The target is the stage 0 sporulation protein A homolog, or a domain of it: MALIYIVEDDESIREIETIALKNSGHMVGAFGSSKEFFKKLDEILPDLVLLDVMLPDESGYDIIKKLRLNSATKRLPVIMVTAKSTELDMIKGLEDGADDYIKKPFSVMELITRVKALLRRTETDEAGVLDVGEIELNHERHAVTVSGKQVELTFKEYELLRYLMANKNIVLSRDSIVLKVWGTEFEGESRTVDMHIKTLRQKLGDAGSRIRTVRNVGYVIE

The starting design is a 63-residue minibinder: MNMDFYDVVKDLTIPELKRLAGLERRAAERRRAENGPGDPMILLFLDFVDAAEFATREKKAAQ

This is the structural model for those sequences.
């Protein structure tokens, strides 16, 4: 389950991509322009972007350069989707920071498979030990320590902490936190995130102050 | 009919399938008019039309 953004100006192609990825169990935000994409990106970060090279307002190459220059999106996985499929076009896309490349017309299975493979690769890169100051999270052991002392967290407190630490120094909105930690089956009250932040801070002791509230936006761990 | 496309669309409602078929058929017509009948995107769009229309017939038969 991942949140995928699609940037594609052709409504028919955008619909095909949306239906295929939703059928694969992903959540999808789809945009017809760079402007719409960046507006939503400022609100909620996705797990992956499918990015067309040929857009009405901006080249996909220019978009990926912007993503790589911004610390909040520098590591965002990007697949370029394009009719331009020469070896030189692929080299240019990869040199500009794309993680993969899909030629149009694509098969549905190629699209689904490349998205899955890239999501798996980036998850593996994040599977190690995370640290923020005195807080250390070892995902392989499902263990959290503060200054070397083990801290016992509930499953949701652990997942919340892991999401914050994986995105250290990046403000995460309450909506992004709900979606990532509780998923699409969330039926709790809107304040559930705030309650879990509160208990998580208490269990982290003095290190809990590293989780900062950004008023009317969300939370960041620094 | 492309079975991968059918698997993607088979759970859509009849109104959604009809909308999809209309959208993709118009896209195929635009590509043919703009780029000629050899545009490879035409087949992608028409394969979805075929899958959506087949799924529609199946759902109507089950009613």
């Amino acid at each position: 389950m991942a949140l995928i953004y699609i940037v594609e100006d052709d409504e028919s192609i955008r619909e095909i991509e949306t239906i295929a990825l939703k059928n694969s169990g992903h959540m999808v935000g789809a945009f017809g322009s760079s402007k719409e994409f960046f507006k939503k990106l400022d609100e909620i970060l996705p797990d992956l972007v499918l990015l067309d090279v040929m857009l009405p307002d901006e080249s996909g190459y220019d978009i990926i350069k912007k993503l790589r220059l911004n610390s909040a999106t520098k590591r965002l996985p990007v697949i370029m989707v394009t009719a331009k499929s020469t070896e030189l076009d692929m080299i240019k896309g990869l040199e500009d920071g794309a993680d993969d490349y899909i030629k149009k017309p694509f098969s549905v299975m190629e699209l689904i498979t490349r998205v899955k493979a890239l999501l798996r690769r980036t998850e593996t890169d994040e599977a190690g030990v995370l640290d923020v100051g005195e807080i250390e999270l070892n995902h392989e052991r499902h263990a959290v320590t503060v200054s070397g002392k083990q801290v016992e967290l509930t499953f949701k407190e652990y997942e919340l902490l892991r999401y914050l630490m994986a995105n250290k120094n990046i403000v995460l909105s309450r909506d992004s936190i709900v979606l990532k930690v509780w998923g699409t089956e969330f039926e709790g009250e809107s304040r559930t995130v705030d309650m879990h932040i509160k208990t998580l801070r208490q269990k982290l002791g003095d290190a809990g102050s590293r989780i900062r509230t950004v008023r009317n936006v969300g939370y960041v761990i620094e | 009919m492309n079975m991968d496309f059918y698997d993607v669309v088979k759970d859509l409602t009849i109104p959604e399938l009809k909308r999809l078929a209309g959208l993709e058929r118009r896209a195929a017509e635009r590509r043919r008019a703009e780029n000629g009948p050899g545009d490879p995107m035409i087949l992608l769009f028409l394969d979805f039309v075929d899958a959506a229309e087949f799924a529609t017939r199946e759902k109507k038969a089950a009613q």

The site combines a target helix bearing acidic E11 and E15, polar S12 and nonpolar I13, I16, I19 and A20 with a loop around K104 and P105 and a helical stretch carrying V108 and M109. Three binder helices face this surface. All structures and binding effects described here are computed, and none is measured. Each round mutates the template, meaning the best design so far.

Round 1 changes L to D at position 23, in binder helix 2. The leucine lies against target E11, S12 and E15 and shares a backbone hydrogen bond with S12. Relative to the template, predicted binding is far worse. The variant has no reliable modelled pose, probably because aspartate removes nonpolar surface and brings negative charge close to the target glutamates.

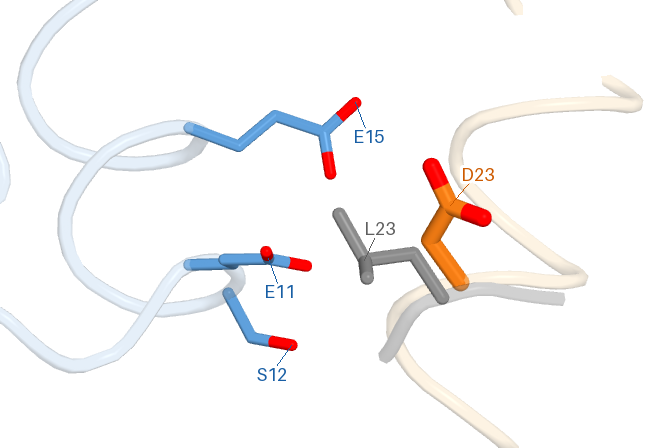
L to D at binder position 23 beside target E11, S12 and E15, with the old side chain gray, the new one orange and target residues blue. Throughout, dashed lines are the polar contacts of just the one model drawn; the text counts only contacts that most of the models share.

Round 2 changes L to M at position 44, in binder helix 3, where leucine touches target I16 and P105. The mutation appears to help predicted binding and enters the template. Methionine keeps those contacts and adds target F106, suggesting that its flexible, unbranched chain reaches further along the loop.

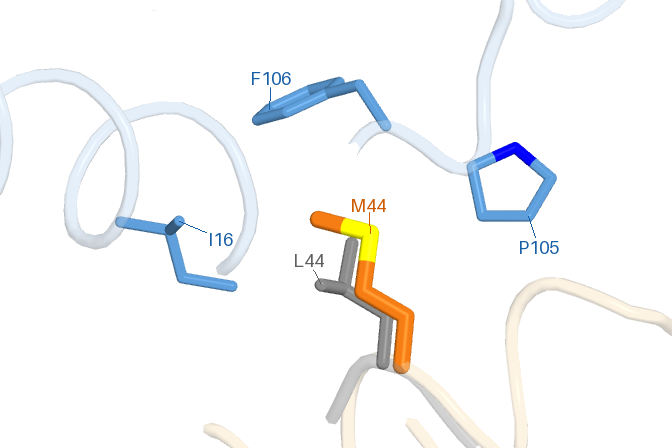
L to M at binder position 44, with target I16, P105 and F106.

Round 3 changes M to I at position 44, replacing the methionine that meets target I16, P105 and F106. Predicted binding moves sharply downward. Isoleucine retains only P105, and binder M41 loses target K104. Branching next to the backbone probably limits its reach, so nonpolar character alone seems insufficient here.

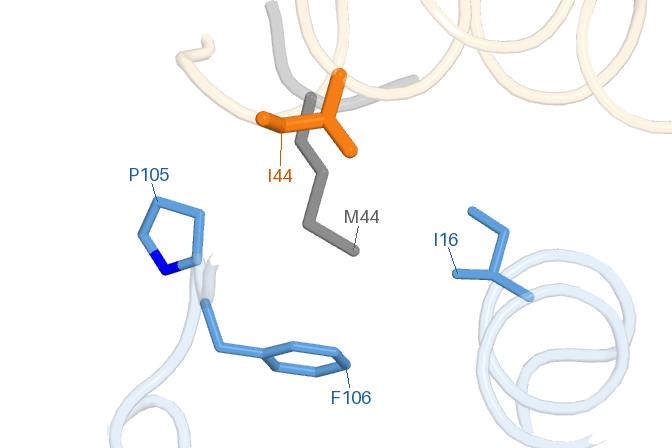
M to I at binder position 44, with target I16, P105 and F106.

Round 4 combines F to K at position 5, in binder helix 1, with L to Y at position 20, in helix 2. The old residues rest on target V108 and I19, respectively. The result is a much poorer predicted binder, with no dependable placement. A charge beside valine or a bulky ring beside isoleucine could be responsible, but the pair does not separate them.

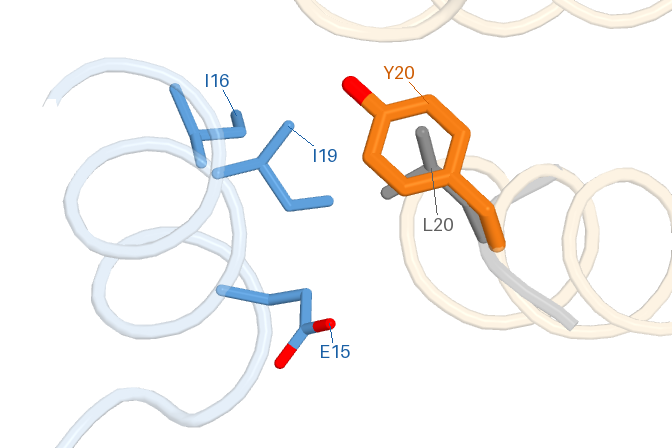
L to Y at binder position 20, overlaid on the template's pose, with target E15, I16 and I19.

Round 5 changes L to R at position 23, where the binder's leucine contacts target E11, S12 and E15. Our calculations indicate that this disfavors complex formation. Arginine forms salt bridges with E11 and E15, while binder V8 gains a backbone hydrogen bond with target N23 and binder L20 meets target E15. However, position 23 loses its hold on S12, and binder E24 sits near the like-charged target E15. These costs may outweigh the attraction gained.

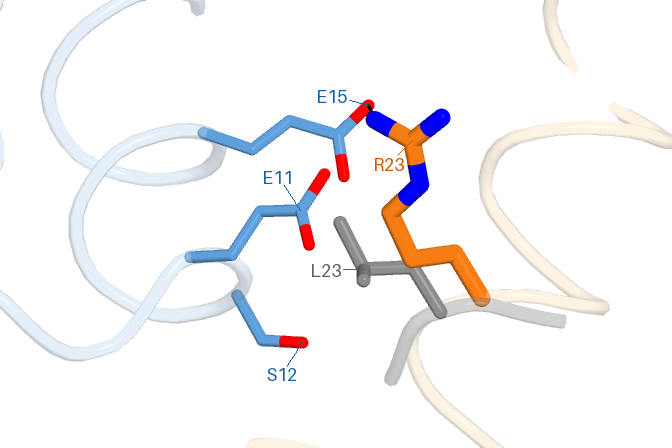
L to R at binder position 23, with target E11, S12 and E15.

Round 6 changes V to D at position 8, in binder helix 1, where valine nestles among target I19, A20 and V108. Against the template, the variant is computed to be far worse. No trustworthy pose emerges, consistent with the cost of stripping water from a carboxylate to place it on a nonpolar patch.

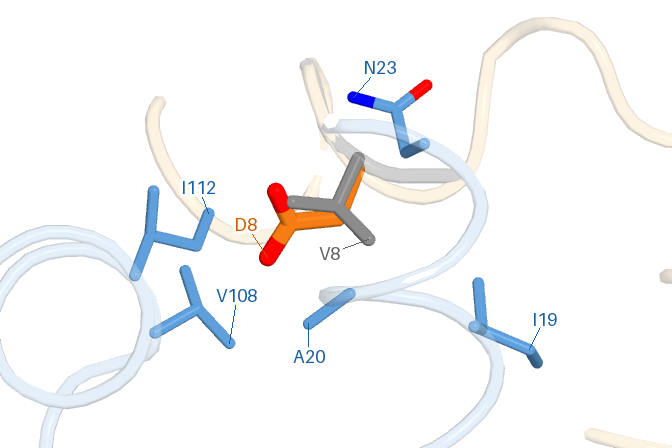
V to D at binder position 8, overlaid on the template's pose, with target I19, A20, N23, V108 and I112.

Round 7 pairs L to T at position 23 with M to E at position 41, in binder helix 3. The leucine touches target E11, S12 and E15, and the methionine touches target I13, K104 and P105. Together the mutations appear to hurt predicted binding severely, leaving the pose uncertain. Both exchange nonpolar surface for polar groups, and either could account for the loss.

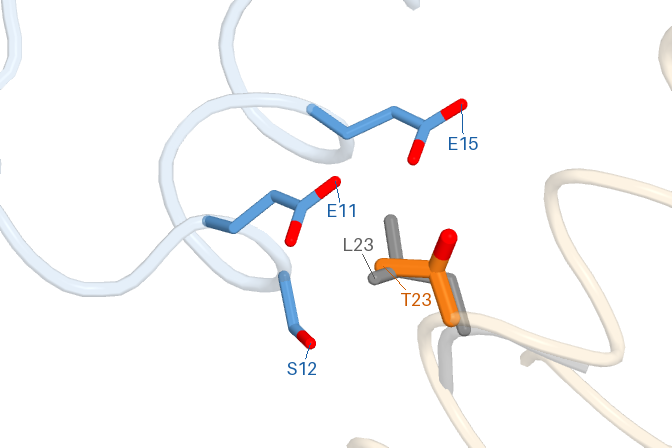
L to T at binder position 23, with target E11, S12 and E15.

Round 8 changes L to R at position 43, a site in binder helix 3 with no persistent target contact. The direction of predicted binding is upward, and R43 joins M44 in the template. Arginine makes no lasting contact either, so the interface does not explain the gain. A charged side chain may simply suit a water-facing position better.

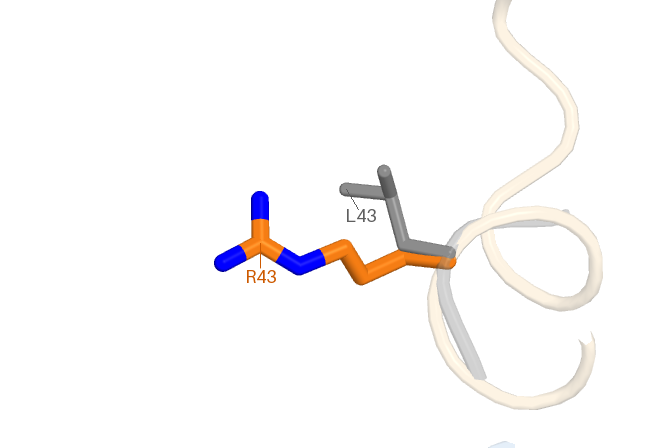
L to R at binder position 43, with no target residue near enough to draw.

Round 9 changes F to R at position 48, in binder helix 3, where the ring spans target I16 and V108. This gives a far worse predicted binder that cannot be placed with confidence. The ring likely covers the nonpolar junction between the target helices, a role that suits a charged guanidinium group poorly.

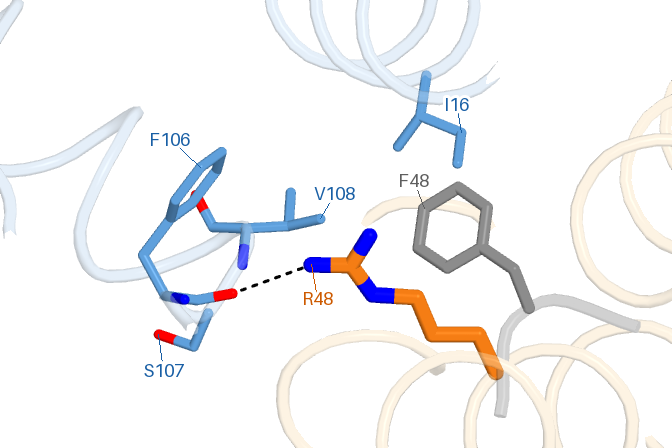
F to R at binder position 48, with target I16, F106, S107 and V108.

Round 10 changes L to V at position 23, again replacing the leucine beside target E11, S12 and E15. The calculations indicate less favorable complex formation. Valine preserves the packing and backbone hydrogen bond with S12 but loses the glutamates, and a new salt bridge from binder R31 to target D10 does not compensate. Leucine's length probably matters as well as its nonpolar character.

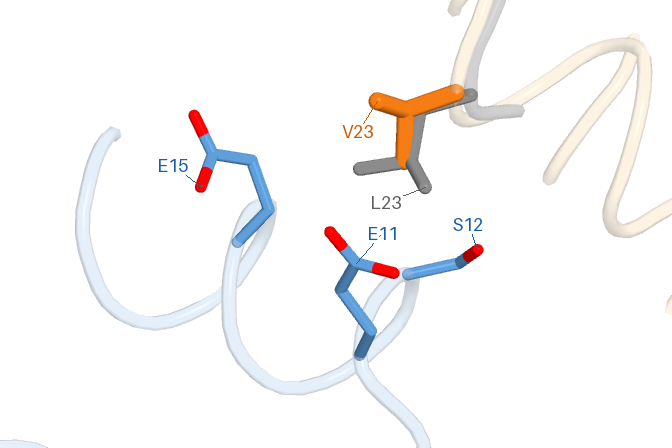
L to V at binder position 23, with target E11, S12 and E15.

Round 11 combines F to V at position 5 with R to Y at position 31, in binder helix 2. The phenylalanine contacts target V108, while the arginine only grazes target D10 and I13. Compared with the template, predicted binding is better, and both mutations are carried forward. Valine still meets V108, tyrosine hydrogen-bonds to D10, and binder R30 gains a salt bridge to the same aspartate. These polar contacts plausibly help, although neither mutation is tested alone.

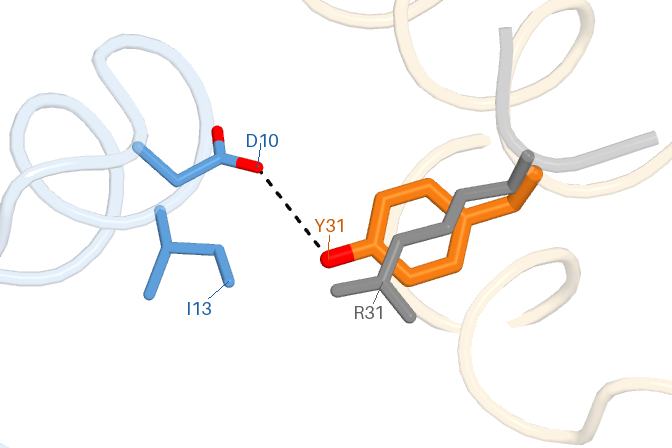
R to Y at binder position 31, with target D10 and I13.

Round 12 pairs V to T at position 8 with M to E at position 41. The binder's valine contacts target I19, A20 and V108, and its methionine contacts target I13, K104 and P105. The pair seems to damage predicted binding greatly, and no reliable pose results. Threonine puts a hydroxyl where a methyl group was, and glutamate adds charge at a largely nonpolar contact. Either may be costly.

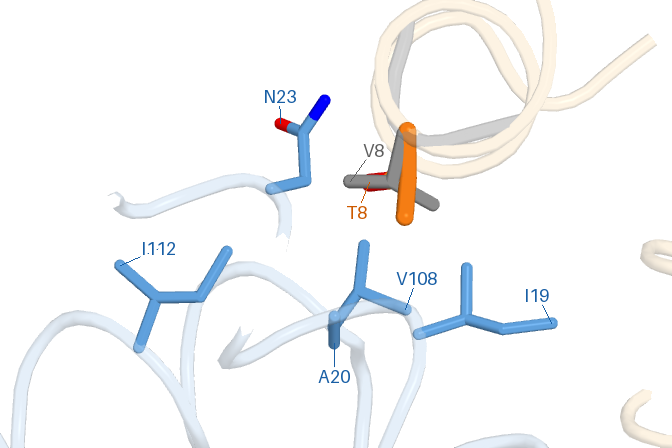
V to T at binder position 8, overlaid on the template's pose, with target I19, A20, N23, V108 and I112.

Round 13 combines L to W at position 12, in a binder loop, with A to H at position 27, in helix 2. The leucine rests on target I19, and the alanine brushes target S12. Predicted binding falls steeply. The binder adopts a different pose, with tryptophan against target A20, N23 and I112 and histidine just reaching target I16. One or both larger side chains may be incompatible with the earlier arrangement.

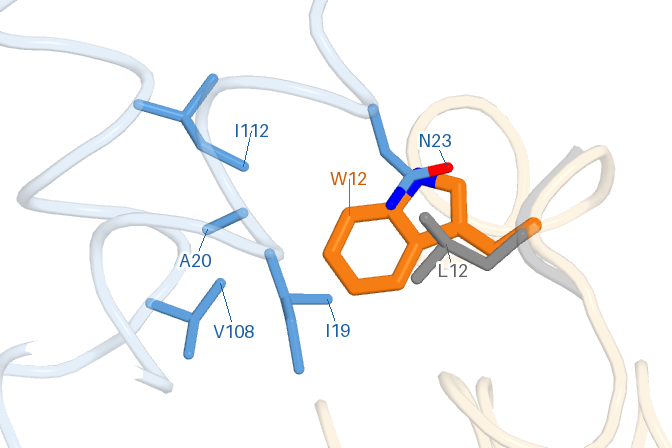
L to W at binder position 12, with the old binder overlaid on the new pose, near target I19, A20, N23, V108 and I112.

Round 14 changes M to D at position 41, where the binder's methionine lies across target I13, K104 and P105. The variant is a much weaker binder by prediction and has no well-defined pose. Aspartate is probably too short and polar to replace that packing, despite the nearby lysine. The paired rounds with glutamate here are also consistent with a cost for negative charge.

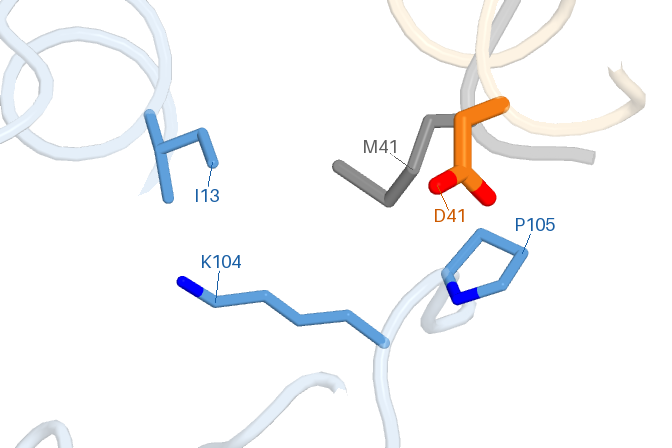
M to D at binder position 41, with target I13, K104 and P105.

Round 15 pairs V to I at position 5 with A to K at position 27. The binder's valine touches target V108, and its alanine lightly contacts target S12. Our calculations indicate that the pair strongly disfavors complex formation, with no credible placement. Crowding at position 27 would fit both this result and round 13, but each includes another mutation.

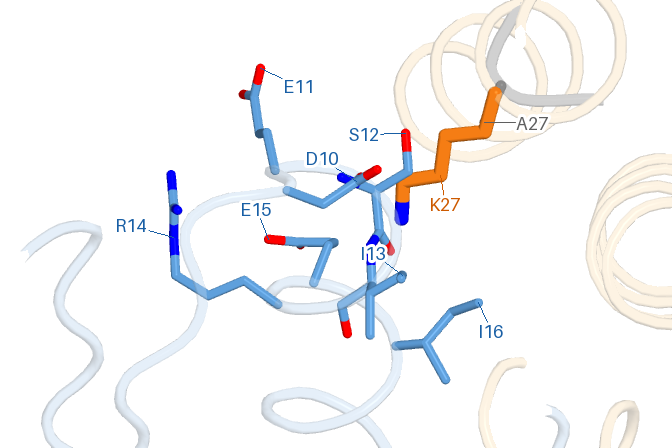
A to K at binder position 27, overlaid on the template's pose, with target residues D10 through I16.

Round 16 combines R to K at position 19, in binder helix 2, with F to L at position 45, in helix 3. The arginine forms salt bridges with target E11 and E15, and the ring covers target S12, I13 and I16. Predicted binding is about equivalent to that of the template, which is retained. Lysine has no steady contact, leucine only skims the ring's former partners, and binder L23 loses its backbone hydrogen bond with target S12. These losses leave the neutral outcome unexplained.

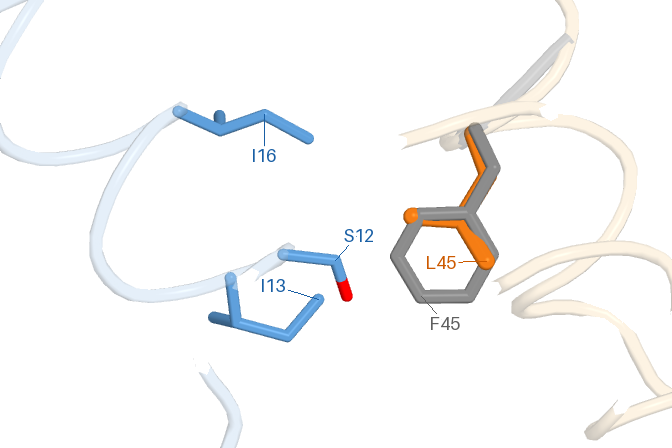
F to L at binder position 45, with target S12, I13 and I16.

Round 17 changes M to Y at position 44, where the current template's methionine contacts target P105 and F106. The mutation seems to hurt predicted binding. Tyrosine keeps those partners, adds target I16 and hydrogen-bonds to the F106 backbone, but binder V5 loses target V108. The rigid ring may gain local contacts at the expense of the fit elsewhere.

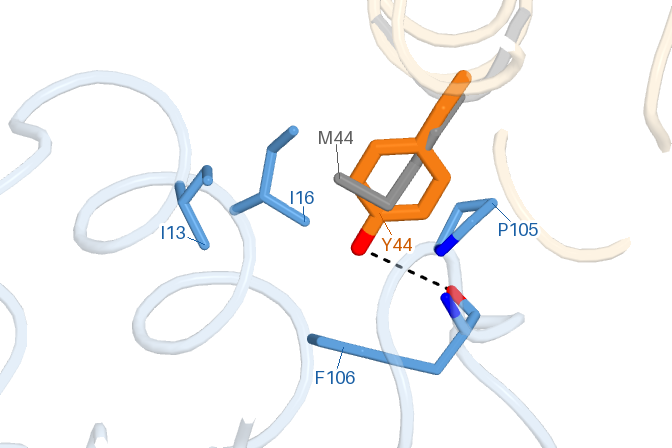
M to Y at binder position 44, with target I13, I16, P105 and F106.

The best design is the round 11 template, which has a confidently modelled interface and is predicted to bind far better than the start. It carries F to V at position 5, R to Y at position 31, L to R at position 43 and L to M at position 44.

Its sequence is: MNMDVYDVVKDLTIPELKRLAGLERRAAERYRAENGPGDPMIRMFLDFVDAAEFATREKKAAQ

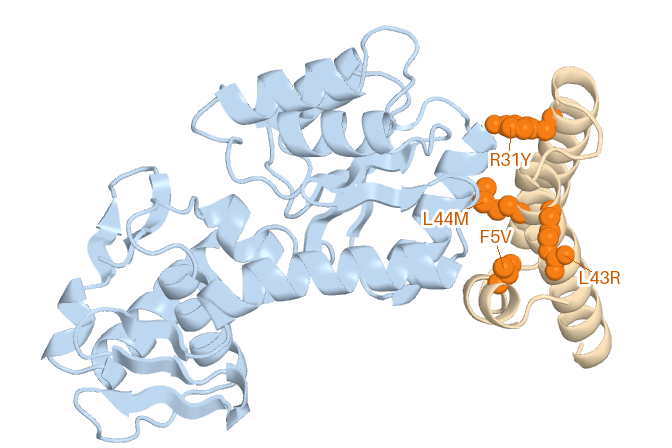
The whole final complex, with the target pale blue, the binder pale orange and side chains that differ from the start as orange spheres.

For this target, the predictions favor a closely fitted nonpolar interface. Single mutations support valine at binder position 8 against target I19, A20 and V108, methionine at 41 against target I13, K104 and P105, and phenylalanine at 48 across target I16 and V108. Shape matters too. At binder position 44, flexible methionine suits target P105 and F106 better than leucine, isoleucine or tyrosine does. At position 23, leucine outperforms valine, arginine and especially aspartate, although its neighbors on the target are polar.

Around this core, the predictions favor arginine at binder position 43, away from the target, and V5 together with Y31, a combination in which binder R30 and Y31 engage target D10. Binder R19 and F45 tolerate joint conservative replacement. The predictions argue against acids at binder positions 8, 23 and 41 and arginine at 48, and more tentatively against large side chains at 27. They do not reward an added salt bridge or hydrogen bond in the variants where established packing is lost.